Biochemist: Which surface of the target does this minibinder cover? The target is a glyoxalase/fosfomycin resistance/dioxygenase domain-containing protein from Janthinobacterium, with this sequence: MESRKETPILDSINIGIYCLNFDEAKNFYIENLGFYITMDSTIQCDSGTSRRLTMAHESNKNFSIEFIHPSSIEQAHHVGSKGGTINLFTLPTKNIDILKERLGKTAFFVNYVEAPYASFLSVEDPMGNNICLYEPC

The 93-residue starting binder is: SEEELAAELFRVLIEVVGEMVQLERRAGNLPEKNVELQKRKKRFDRFMREFEERVERGEDLREILREGLRQARRFLAEFKALLKEVRAELREQ

Structural biologist: Mostly loops and a short helical stretch. The binder's first helix lies along the target from H69 to S81 and reaches P126 and M127, while its third helix meets target E24. All structures and effects here are computed, and none is measured experimentally. Each variant is compared with its parent, the best design up to that point.

Biochemist: What does N29R do in the binder's first helix?

Structural biologist: N29 has no consistent partner on the target. The substitution is predicted to boost binding greatly, and this variant becomes the parent. Arginine forms a hydrogen bond to the backbone of target F109 and a salt bridge with target E124, probably because it has the reach and positive charge that asparagine lacks.

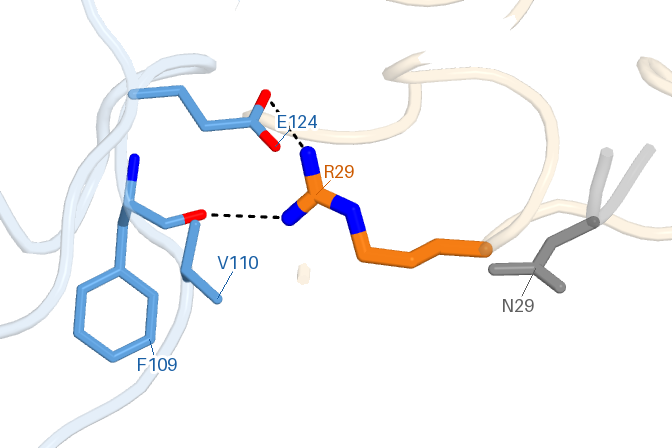
N29R beside target F109, V110 and E124, with the old side chain gray, the new one orange and target residues blue. Throughout, dashed lines are the polar contacts of just the one model drawn; the description keeps to bonds found in a majority of the models.

Biochemist: And R91L, in the third helix?

Structural biologist: R91 rests against target T106 and A107. Leucine is predicted to diminish binding, so arginine stays. Contact shifts to target K105 and T106, a polar stretch of loop that may suit a sizeable hydrophobic group poorly.

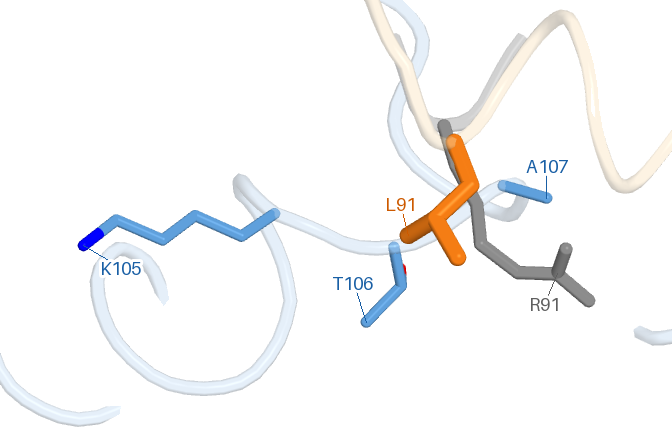
R91L with target K105, T106 and A107.

Biochemist: What about L13V together with I14F?

Structural biologist: In the first helix, L13 touches target I73, and I14 nestles against target P70 through I73. The pair is predicted to diminish binding sharply, and no reliable bound arrangement emerges. The ring may crowd the target, or valine may fall short, but their effects cannot be separated.

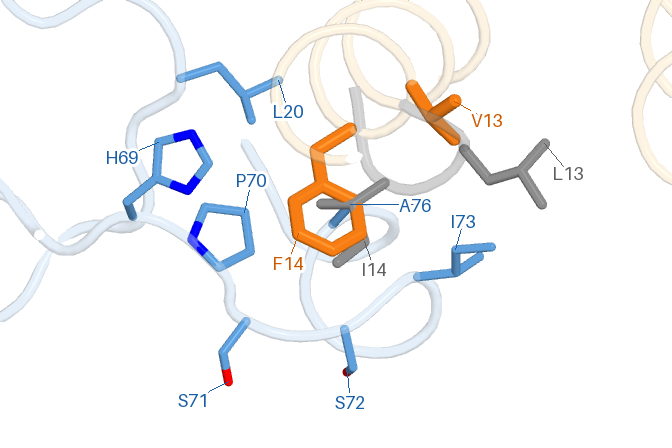
L13V and I14F near target H69 through I73.

Biochemist: How does R29F fare?

Structural biologist: It replaces the arginine that links to target F109 and E124. A large drop in binding is predicted, with the binder's placement left uncertain. Phenylalanine's side chain can supply neither the hydrogen bond nor the charge, which is the likely cause.

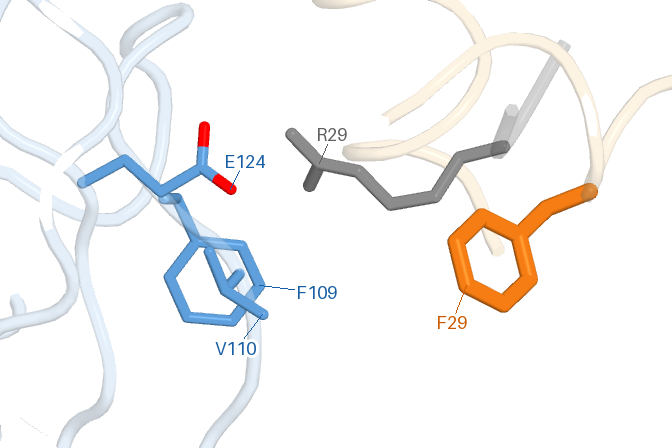
R29F with target F109, V110 and E124.

Biochemist: What happens with R91W?

Structural biologist: The parent's R91 still lies against target T106 and A107, and tryptophan is predicted to diminish binding. It touches only T106, while binder R87 loses contact with target A107. As with leucine, hydrophobic bulk seems unwelcome beside this loop.

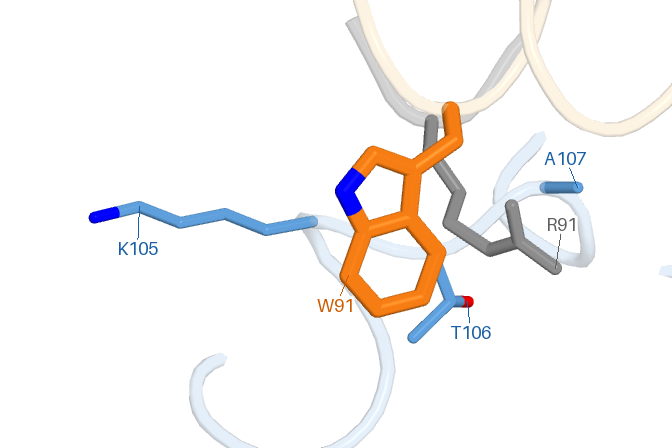
R91W beside target K105, T106 and A107.

Biochemist: And G18R combined with V21Q?

Structural biologist: Both sit in the first helix, where G18 just grazes target L20, A76 and V79, and V21 leans on target H77 and V79. Together they are predicted to diminish binding severely. There is no dependable complex to inspect, but the helix may run too close to the target here for longer side chains. Either substitution could be responsible.

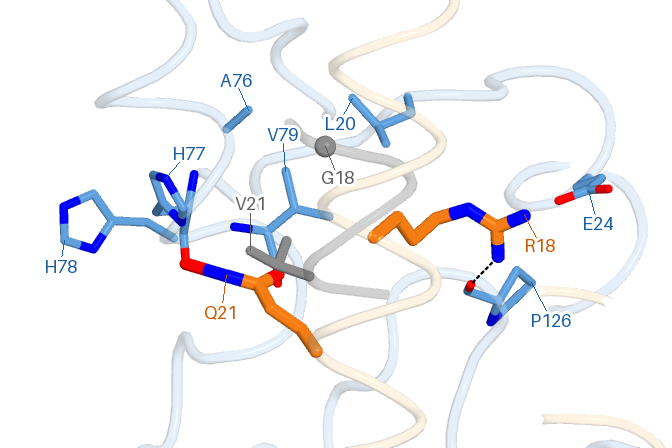
G18R and V21Q near target L20, A76, H77 and V79.

Biochemist: What comes of E19A with R26I, on the same helix?

Structural biologist: E19 contacts target L20, and R26 hydrogen-bonds to the backbone of target D125 and P126. This variant is predicted to diminish binding. A19 only brushes target L20 and I26 hardly reaches target E124, although binder Q22 gains a hydrogen bond to the backbone of target P126. Losing arginine's bonds may matter, as may the thinner contact with L20.

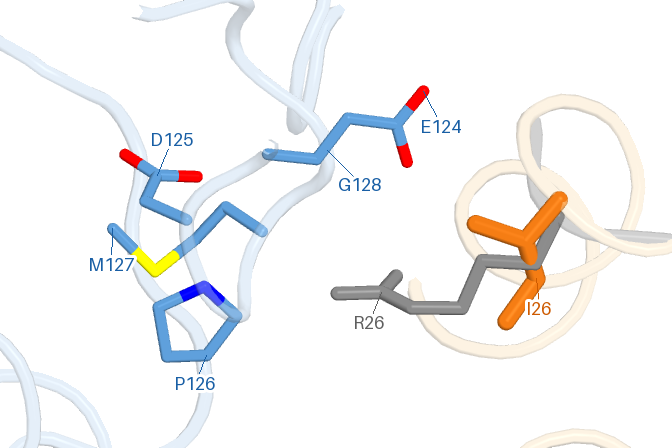
R26I beside target E124 through G128.

Biochemist: Suppose the substitutions are R26N and R29H?

Structural biologist: Those arginines hold the target backbone at D125, P126 and F109, and R29 also pairs with target E124. Predicted binding falls steeply, and the binder cannot be placed with confidence. Both replacements can form hydrogen bonds, so reach or charge is probably what is missing, at one position or both.

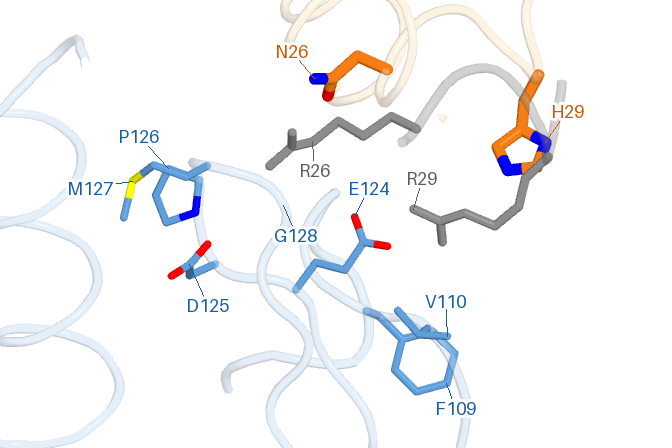
R26N and R29H with target F109, V110 and E124 through G128.

Biochemist: What does E19Y do?

Structural biologist: E19 sits against target L20. Tyrosine is predicted to boost binding, so it joins N29R in the new parent. Its partner is still L20, and an aromatic ring plausibly makes a better neighbor for leucine than a charged carboxylate does.

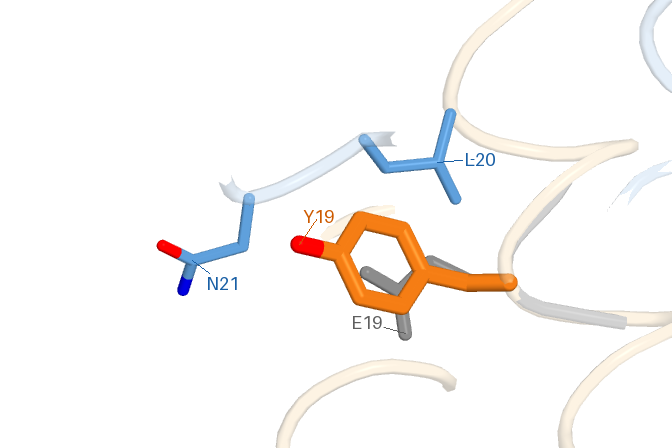
E19Y beside target L20 and N21.

Biochemist: How about R91A?

Structural biologist: This trims away the arginine lying on target T106 and A107. It is predicted to leave binding essentially unchanged, and the parent keeps R91. Alanine still touches T106. Arginine thus appears dispensable, which suggests that leucine and tryptophan suffer from what they add.

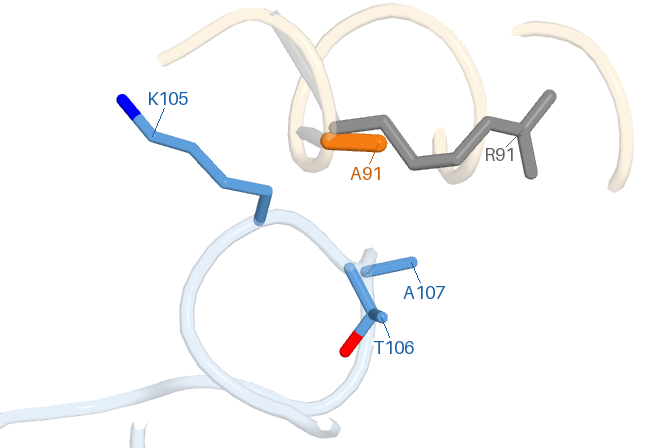
R91A with target K105, T106 and A107.

Biochemist: And R29Y?

Structural biologist: In this parent, R29 hydrogen-bonds to the backbone of target F109, though its salt bridge is not evident. Tyrosine is predicted to diminish binding greatly. It finds no stable contact, and binder Q22, R26 and R87 lose their links to target V79, D125 and A107, respectively. A rigid ring, even with a hydroxyl, seems unable to stand in for a long, flexible, positive side chain.

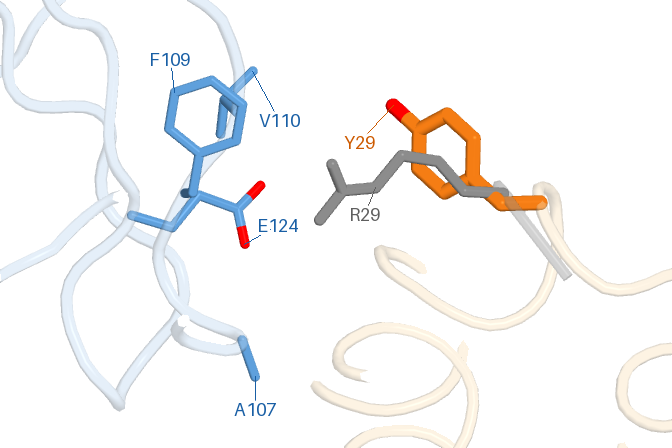
R29Y near target A107, F109, V110 and E124.

Biochemist: What is the effect of L90A?

Structural biologist: L90, in the third helix, presses against target A107. Shortening it is predicted to diminish binding. Alanine makes no lasting contact, and binder R25 loses its hydrogen bond to the backbone of target G80. Leucine probably provides a small hydrophobic support that helps seat the binder.

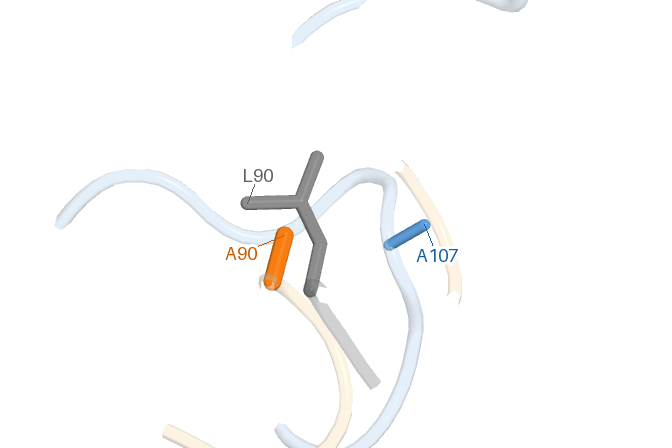
L90A beside target A107.

Biochemist: And R87L, a turn away?

Structural biologist: R87 forms a salt bridge with target E24, touches target A107 and hydrogen-bonds to the backbone of target P126. With leucine, binding is predicted to diminish. Only the A107 contact survives, and binder R91 loses its own contact with that residue. The missing polar interactions are the likely cost.

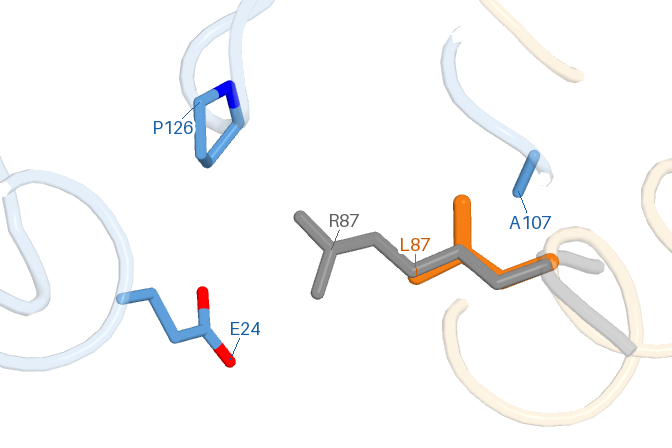
R87L with target E24, A107 and P126.

Biochemist: Back in the first helix, what about Q22H?

Structural biologist: Q22 fits against target V79 and M127. Histidine is predicted to diminish binding, even though it makes hydrogen bonds to the backbone of target P126 and M127. It gives up V79, and binder R26 trades its backbone bond at target D125 for one at A107. That rearrangement may outweigh the gains, but the contacts do not clearly explain the result.

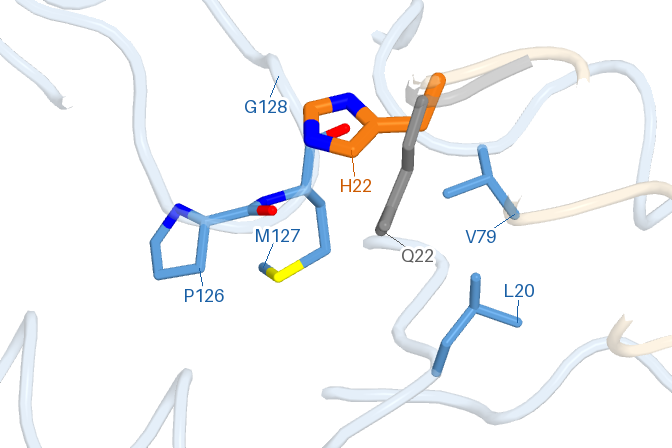
Q22H near target V79, P126 and M127.

Biochemist: How do V21A and R25H fare together?

Structural biologist: V21 touches target H77 and V79, while R25 lies against target G80 and G128 and hydrogen-bonds to the G80 backbone. The pair is predicted to boost binding, and both are carried into the new parent. A21 keeps the H77 contact. H25 bonds to the backbone of target V79 and G80 and rests on target G80, S81 and G128, and binder R29 regains its salt bridge with target E124. More compact side chains may let the helix settle against these loops, though neither substitution can be credited alone.

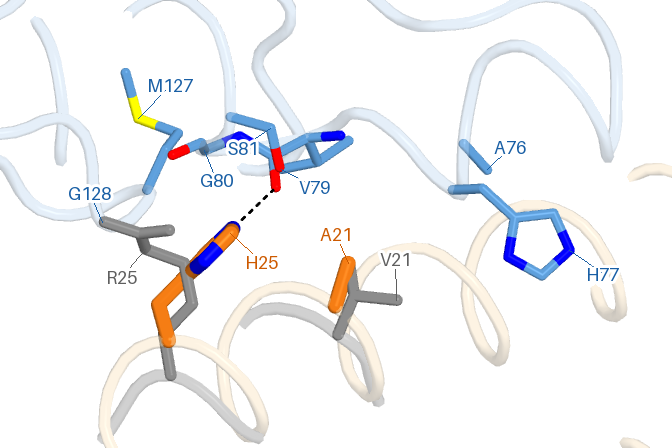
V21A and R25H with target H77, V79, G80, S81 and G128.

Biochemist: What does V17M do?

Structural biologist: V17 sits against I73, A76 and H77 on the target's short helix. Methionine is predicted to diminish binding, so valine stays. Only the I73 contact remains, binder I14 loses target I73, and binder H25 loses target G128, although binder R29 picks up target V110. The longer side chain probably fits this spot poorly and nudges the helix aside.

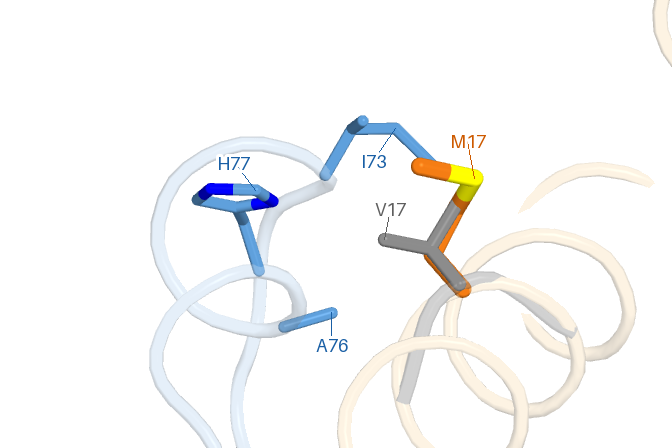
V17M beside target I73, A76 and H77.

Biochemist: Which design ranks highest overall?

Structural biologist: The one carrying E19Y, V21A, R25H and N29R. It is predicted to bind far better than the starting design, with a confidently modelled interface. Its sequence is: SEEELAAELFRVLIEVVGYMAQLEHRAGRLPEKNVELQKRKKRFDRFMREFEERVERGEDLREILREGLRQARRFLAEFKALLKEVRAELREQ

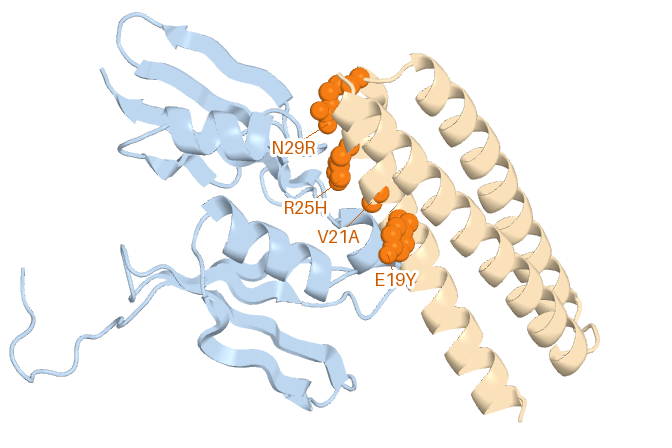
The whole final complex, with the target pale blue, the binder pale orange and side chains that differ from the start as orange spheres.

Biochemist: So what does this target want from a binder?

Structural biologist: The predictions favor a first helix that combines close packing with hydrogen bonds to loop backbone. For packing, they favor aliphatic I14 and V17 against the target's P70 to H77 stretch, and aromatic Y19 on target L20. Small residues at binder positions 18 and 21 also look suitable, though that evidence, like that for position 14, comes from paired substitutions.

Further along, they favor Q22 against target V79 and M127, and H25, in company with A21, at the backbone of target V79 and G80. Long, positive side chains suit the acidic residues and nearby backbone: R29, the clearest case, at target F109 and E124, probably R26 at target E124 through P126, and third-helix R87 at target E24 and P126. Binder L90 adds hydrophobic support at target A107, while binder position 91 accepts arginine or alanine.

On the binder, the predictions argue against aromatic rings at 29, large hydrophobic groups at 91, methionine at 17, histidine at 22, and stripping the polar contacts at 87 or the packing at 90. Extra hydrogen bonds alone do not guarantee better predicted binding.